Nanobody designs against a CAP-Gly domain-containing protein

The target is a CAP-Gly domain-containing protein from Bilateria: MGKYNPEEAARREAEKKREEEEEENAVKKIAVNDRCLVSVPGQPVRKGQVMYVGKTEFKPGWWVGIKYDEPMGKNDGTVAGKQYFSCAPKYGGFVKPIHVEVGDFPEDDDLGLDDEL

The starting nanobody, numbered sequentially along its chain, is: QVQLVESGGGLVQAGDSLTLSCAASGRTSSIYFVGWFRQHPGKEREFVASIIWGGTIKYYADSVKGRFTISRDDVKNMVYLQMNSLKPEDTAVYYCAALTGGGYLANPEDYSYWGQGTQVTVSS

Folding the sequences together gives this model.
Amino acid sequence: MGKYNPEEAARREAEKKREEEEEENAVKKIAVNDRCLVSVPGQPVRKGQVMYVGKTEFKPGWWVGIKYDEPMGKNDGTVAGKQYFSCAPKYGGFVKPIHVEVGDFPEDDDLGLDDEL
Amino acid sequence: QVQLVESGGGLVQAGDSLTLSCAASGRTSSIYFVGWFRQHPGKEREFVASIIWGGTIKYYADSVKGRFTISRDDVKNMVYLQMNSLKPEDTAVYYCAALTGGGYLANPEDYSYWGQGTQVTVSS
Repeated sequence: MGKYNPEEAARREAEKKREEEEEENAVKKIAVNDRCLVSVPGQPVRKGQVMYVGKTEFKPGWWVGIKYDEPMGKNDGTVAGKQYFSCAPKYGGFVKPIHVEVGDFPEDDDLGLDDEL
Repeated sequence: QVQLVESGGGLVQAGDSLTLSCAASGRTSSIYFVGWFRQHPGKEREFVASIIWGGTIKYYADSVKGRFTISRDDVKNMVYLQMNSLKPEDTAVYYCAALTGGGYLANPEDYSYWGQGTQVTVSS
């Protein structure tokens, strides 16, 4: 391989644009403080709250910062020395918008009696 | 407290299409994802596809990507698996299942509710 192929380059560029458009459309549906369900291939489904929506210094493109309801994340809202949000260690994570579904996903309340807290 | 009932299985020829349906009832507000799994003779259940309940997020096993399409009808609480370009290796009992808590989409042991299964047989 190694030779430039204009038809292959055109296909790659068209695919990039389609992916960018899909990402832009997904991010428009997501706002900070939204409850969400996060489903990344190869990872367990996790419920949480959106804490950040935007660009980052660690990787290009749109990113969604999540505070998970369980310690099933990788960070505390800080990545590579930059703080995007704050949460307890292992509760934070960053995922692509296409893996985030916002909606009526309240925290589980196993005790019921503590609703006022 | 979720009930799932599959339908639409049958005998078809290679290259044919078939649509499976999964009717959900009971406490459907507890569902995170509905998944389709299949079980080949003598093998364990394997993941086919899943769709988020109440949204648009979908996932497919590599072996069916491009041929199968999962969809749902919110009003009827139905999930569908459109199977195109069927091959003899798609022959299996197909199950729909509901994920109601955290867990891996491709791991059948994480799904709490299961349908009875519907047979799909693809002859060459």

Every structure and binding outcome here comes from computational prediction, and none has been measured.

The first design combines p.Tyr32Leu, p.Thr56Val, p.Tyr104Gly and p.Leu105Ala, and predicted affinity falls sharply from the starting nanobody, the initial incumbent. No reliable binding pose emerges. In the incumbent, CDR1 Tyr32 rests on target Leu37 and hydrogen-bonds to Lys47, while CDR3 Tyr104 and Leu105 cover the target's Gly42 to Val45 loop. Shrinking all three plausibly removes too much contact surface.

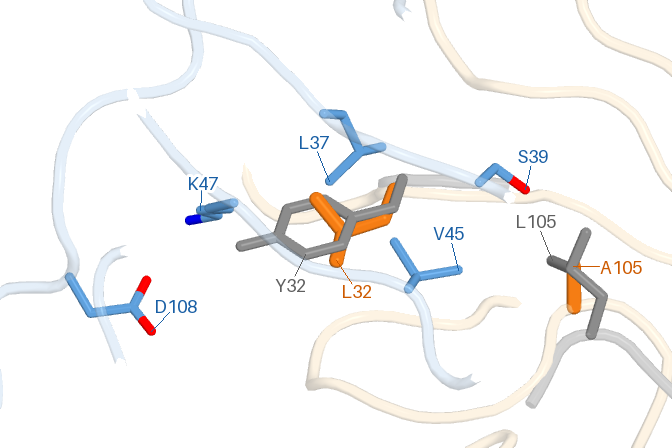
Changes p.Tyr32Leu and p.Leu105Ala near target Leu37, Val45 and Lys47, with old side chains gray, new ones orange and target residues blue. The close-ups each come from a single predicted structure, whose polar contacts are dashed; the discussion ignores those that don't recur across predictions.

With p.Ile52Val, p.Tyr59Phe, p.Gly103Val and p.Tyr104Phe, predicted affinity again falls steeply, and the pose is uncertain. The incumbent's Tyr59, in CDR2, hydrogen-bonds to target Ser39 and His99, which a phenylalanine side chain cannot do. Valine may also strain binder position 103, whose backbone bonds to that of target Val45.

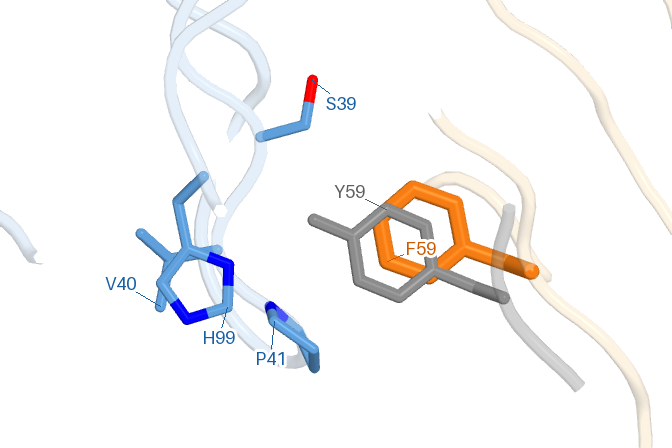
Change p.Tyr59Phe beside target Ser39, Pro41 and His99.

Combining p.Tyr59Trp, p.Leu99Tyr, p.Tyr104Trp and p.Leu105Ile brings a large fall in predicted affinity. The model cannot place this binder confidently. Tryptophan lacks the hydroxyl that binder Tyr59 offers target Ser39, and both binder leucines lie against target Val45, where a different shape may fit poorly.

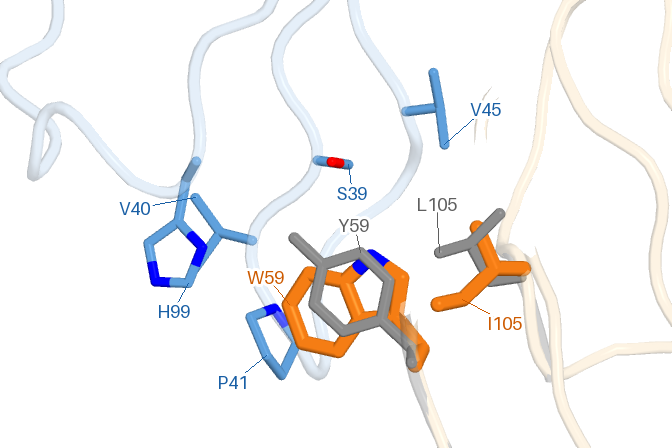
Changes p.Tyr59Trp and p.Leu105Ile, laid onto the incumbent's pose, near target Ser39, Pro41, Val45 and His99.

Next come p.Tyr32Thr, p.Thr56Arg and p.Ile57Asn, and predicted affinity falls far below the incumbent's. Binder Thr56 only grazes target Glu101, and with no trustworthy pose there is no evidence that arginine forms a salt bridge there. The other changes put small polar groups where Tyr32 covers target Leu37 and Lys47, and Ile57 covers target His99 and Glu101.

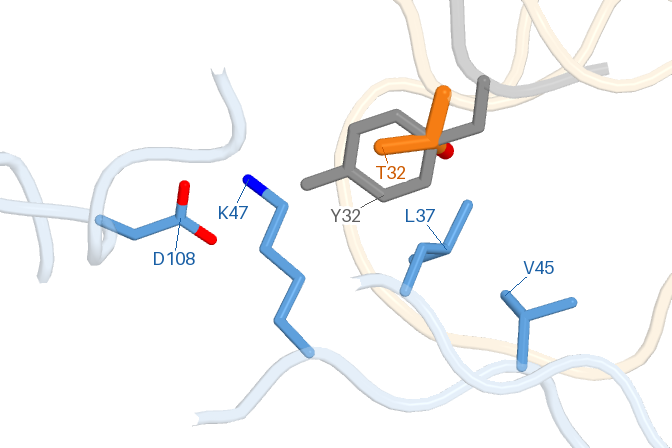
Change p.Tyr32Thr near target Leu37 and Lys47.

For p.Gly103Gln with p.Tyr104Arg, predicted affinity falls heavily, and no dependable pose is found. Both changes sit in the CDR3 stretch that follows target Gly42 to Val45. That loop has no acidic side chain to pair with arginine, so long polar residues may be a poor match.

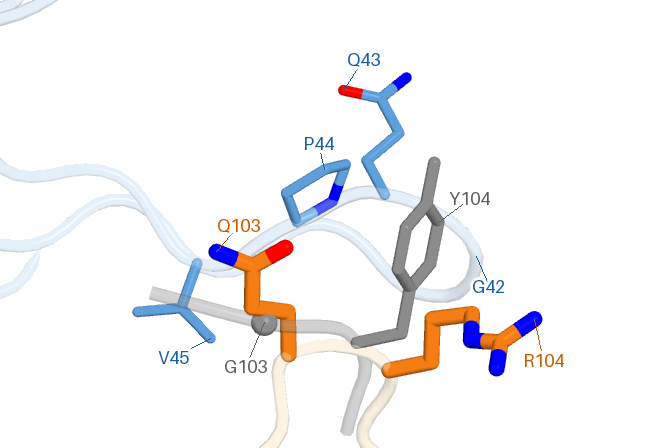
Changes p.Gly103Gln and p.Tyr104Arg along target Gly42 to Val45.

Predicted affinity falls with p.Phe33Leu and p.Ile57Arg. The incumbent's Phe33 spans target Leu37, Ser39 and Val45, a patch leucine may fill less well. Arginine could in principle pair with target Glu101, which Ile57 touches, but the pose is too uncertain to show it.

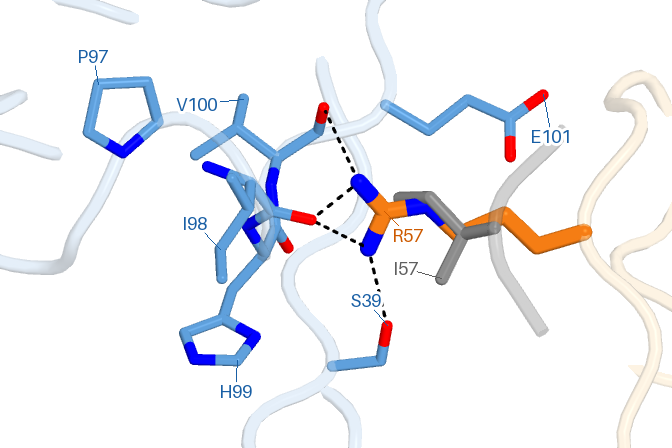
Change p.Ile57Arg near target His99 and Glu101.

The single change p.Gly102Pro makes predicted affinity rise, and this design becomes the incumbent. Glycine at this CDR3 position hardly reaches target Val45, whereas proline settles against target Met72. The new nonpolar contact, perhaps helped by a stiffer loop, appears to outweigh losing the hydrogen bond from binder Tyr32 to target Lys47 and the contact of binder Ile57 with target His99.

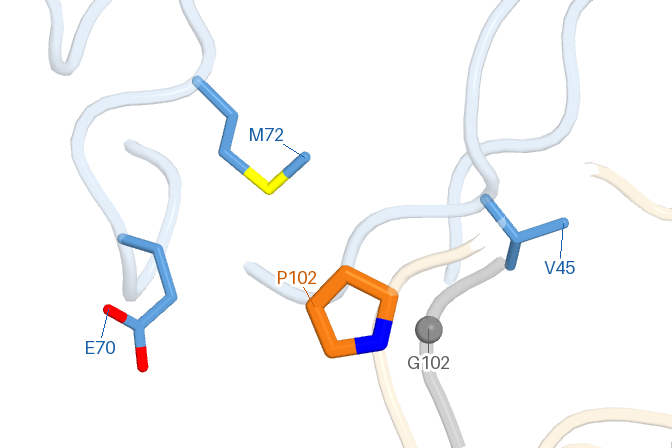
Change p.Gly102Pro near target Val45 and Met72.

Adding p.Tyr32Gln, p.Gly55Arg, p.Thr56Lys and p.Tyr104Thr makes predicted affinity fall sharply. The binder has no well-defined placement, so the positive charges near target Glu101 show no benefit. Replacing Tyr32 over target Leu37, Val45 and Lys47, and Tyr104 over target Gly42 to Pro44, probably sacrifices nonpolar contact.

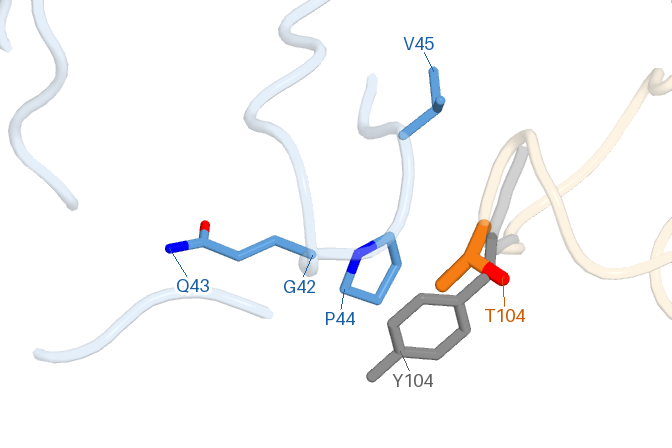
Change p.Tyr104Thr, laid onto the incumbent's pose, beside target Gly42 to Val45.

A design carrying p.Phe33Leu, p.Tyr59Arg, p.Leu99Gln and p.Tyr104Phe also sees predicted affinity fall steeply, with an unresolved pose. It replaces the tyrosine bonded to target Ser39 and alters binder Phe33 and Leu99, both of which touch target Val45. Polar glutamine seems ill suited to that valine, though its effect cannot be separated from the rest.

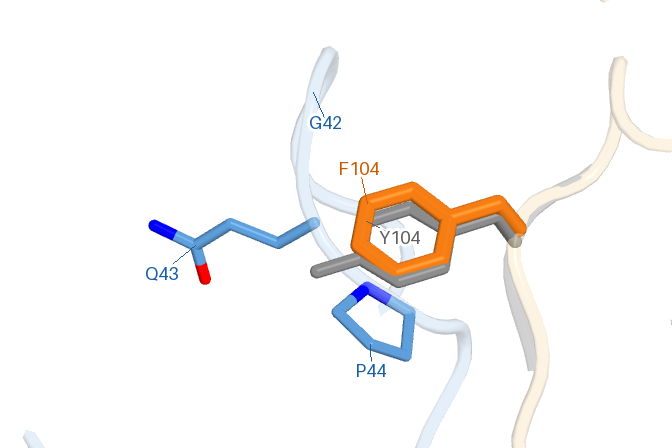
Change p.Tyr104Phe beside target Gly42, Gln43 and Pro44.

Three phenylalanines, p.Tyr32Phe, p.Ile57Phe and p.Tyr104Phe, produce a large fall in predicted affinity and no convincing pose. Neither tyrosine hydrogen-bonds to the target in the incumbent, so lost bonds do not explain it. A ring may be too bulky where binder Ile57 meets target Glu101.

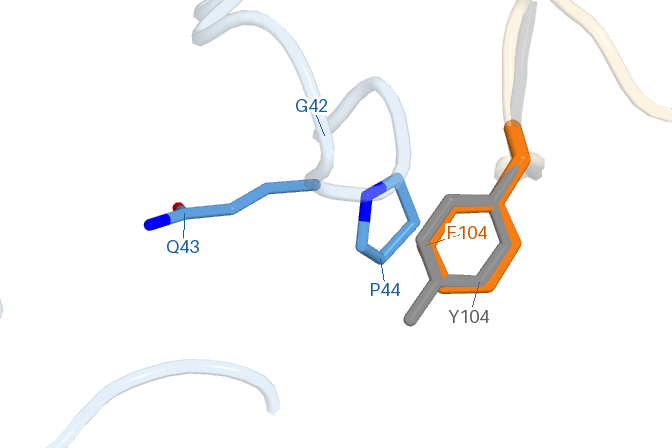
Change p.Tyr104Phe with target Gly42 to Pro44.

With p.Phe33Ile and p.Thr56Gly, predicted affinity falls a long way. Binder Ile33 keeps the contact with target Val45 but no longer reaches Ser39, and Gly56 brushes target Glu101 much as threonine does. Reduced reach at position 33 is a possible cause, as is a more flexible CDR2.

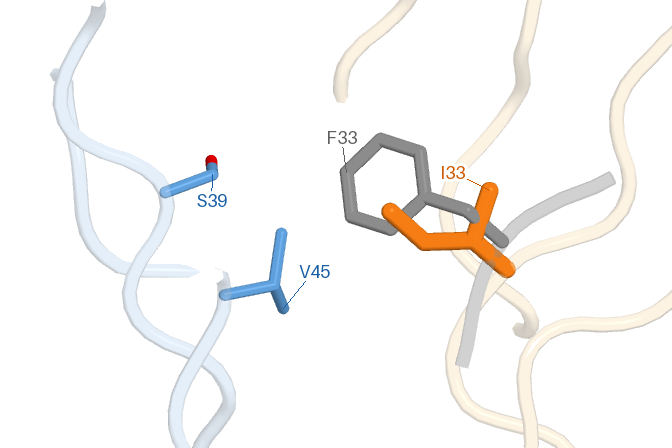
Change p.Phe33Ile near target Ser39 and Val45.

On its own, p.Gly103His causes predicted affinity to fall. Histidine preserves the backbone hydrogen bond to target Val45, while binder Tyr32 gains contact with target Asp108 and binder Phe33 with target Leu37. These contacts do not account for the decline.

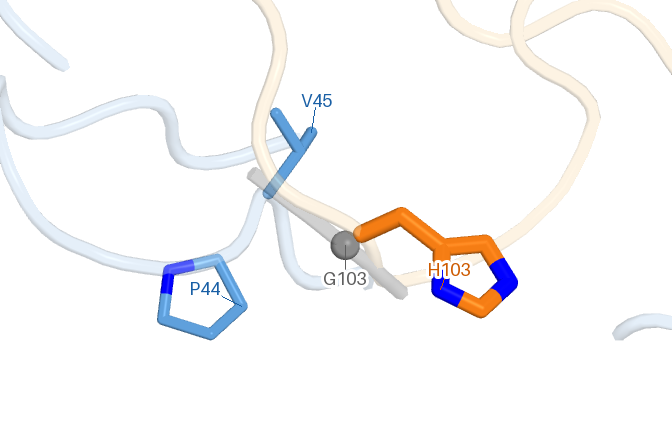
Change p.Gly103His beside target Pro44 and Val45.

The pair p.Ile57Gln and p.Leu99Pro gives a fall in predicted affinity. Binder Gln57 hydrogen-bonds to target Ser39 and Glu101, and Ile52 picks up target Val45, but Pro99 loses leucine's hold on that valine. Binder Phe33 and Tyr59 also stop resting against target Ser39, and Tyr59 loses its bond to that backbone. The new polar contacts seem to come at the expense of established ones.

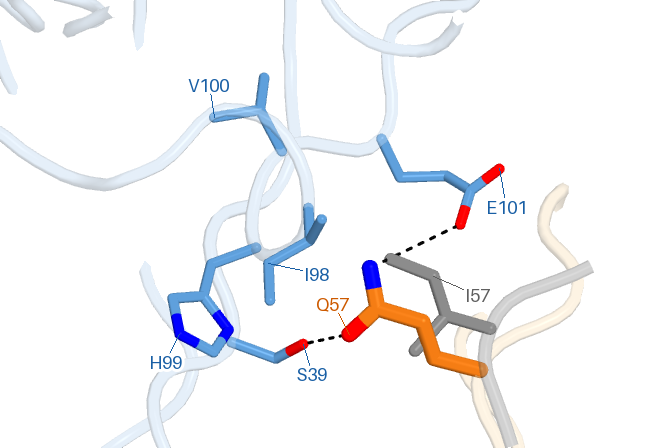
Change p.Ile57Gln near target Ser39 and Glu101.

When p.Phe33Tyr, p.Ile57Val and p.Pro102Lys are combined, predicted affinity falls markedly, leaving no credible pose. The design adds a hydroxyl near target Ser39 and Val45, shortens the side chain against target Glu101, and puts a charge where proline meets target Met72. Any of these could contribute.

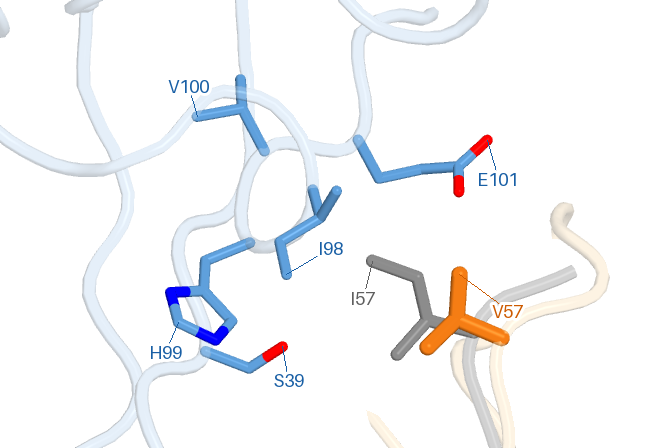
Change p.Ile57Val, laid onto the incumbent's pose, near target His99 and Glu101.

With p.Pro102Ser and p.Tyr104Ile, predicted affinity rises, and both changes are carried forward. Binder Ser102 trades the contact with target Met72 for a hydrogen bond to the backbone of Val45, and Ile104 covers target Gly42, Gln43 and Pro44 as tyrosine does. In CDR2, Ile57 gains target His99 and Val100, and Tyr59 bonds to His99 again. The binder may be seating better overall, though neither change can take the credit alone.

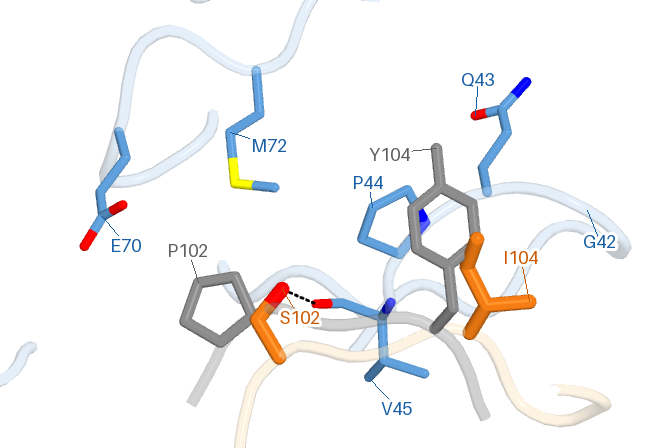
Changes p.Tyr104Ile and p.Pro102Ser near target Gly42 to Val45 and Met72.

Introducing p.Ser30Arg, p.Tyr32Trp and p.Leu105Phe makes predicted affinity rise, giving a new incumbent. Where binder Tyr32 touches only target Leu37, tryptophan extends across Val45, Arg46 and Lys47 too. Binder Phe105 adds target Pro41 to leucine's contact with Val45, while Arg30 only skims target Asp114, where serine has no stable contact. Binder Ile52 reaches the target's own Phe105, and Thr56 and the Ile57 backbone bond to target Glu101, although Tyr59 loses its bond to His99. Broader aromatic coverage is a likely contributor.

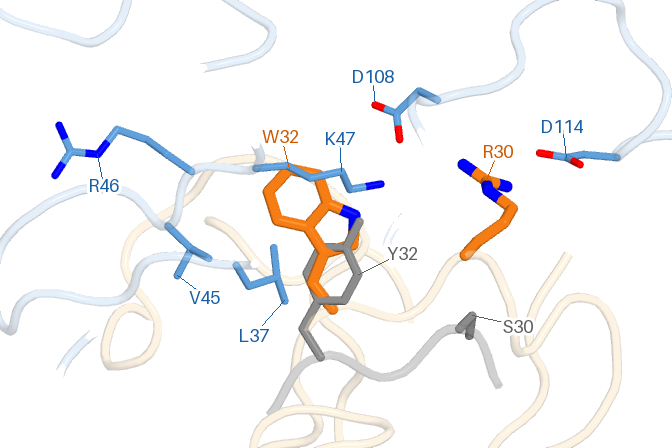
Changes p.Tyr32Trp and p.Ser30Arg near target Leu37, Val45 to Lys47, and Asp114.

Under p.Phe33Met, p.Ile52Val, p.Ser102Pro and p.Gly103His, predicted affinity rises, and all four are kept. Binder Met33 retains target Ser39 and Val45, and Val52 retains target Leu37, Glu101 and Phe105. Pro102 gives up serine's hydrogen bond and returns to target Met72, His103 keeps the backbone bond to target Val45, and Tyr59 regains its bond to target His99. The similar contacts leave the gain only partly explained. Since p.Gly103His alone lowers predicted affinity earlier, it either depends on its neighbors or is offset by them.

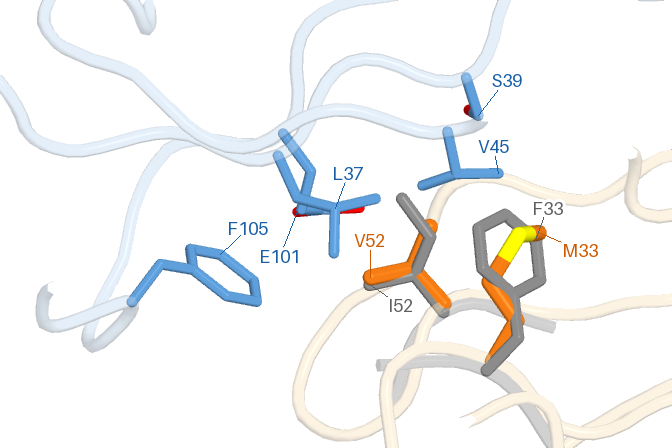
Changes p.Ile52Val and p.Phe33Met near target Leu37, Ser39, Val45, Glu101 and Phe105.

This design is the best overall, with a confidently modelled interface and predicted affinity far above the start: QVQLVESGGGLVQAGDSLTLSCAASGRTSRIWMVGWFRQHPGKEREFVASIVWGGTIKYYADSVKGRFTISRDDVKNMVYLQMNSLKPEDTAVYYCAALTGPHIFANPEDYSYWGQGTQVTVSS

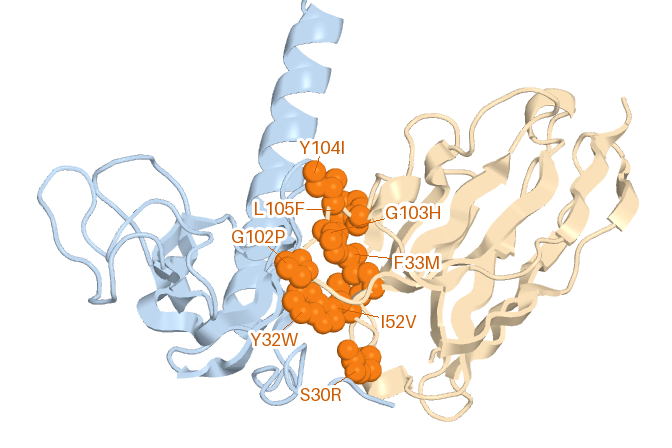
The final complex, with the target pale blue, the binder pale orange and side chains that differ from the start as orange spheres.

The predictions favor a binder that surrounds target Val45 with nonpolar side chains, here Trp32, Met33, Leu99 and Phe105, and bonds to its backbone from position 103. Large aromatics suit binder positions 32 and 105, while position 33 seems to need enough reach to touch target Ser39, as methionine and phenylalanine do. Proline at binder position 102 meets target Met72 and is the only change that raises predicted affinity when tested alone, although serine also works there in combination. Isoleucine at position 104 covers target Gly42 to Pro44 without needing a ring.

In CDR2, the predictions favor Tyr59 for hydrogen bonds to target Ser39 and His99, Ile57 against target His99 to Glu101, Thr56 for bonding to Glu101, and a branched aliphatic residue at position 52 against target Leu37 and Phe105. Every design that replaces binder Thr56, Ile57, Tyr59 or Leu99 loses predicted affinity, as does every design that shrinks position 32 or adds positive charge near target Glu101. Those changes are best avoided, with the caution that each is tested only alongside others.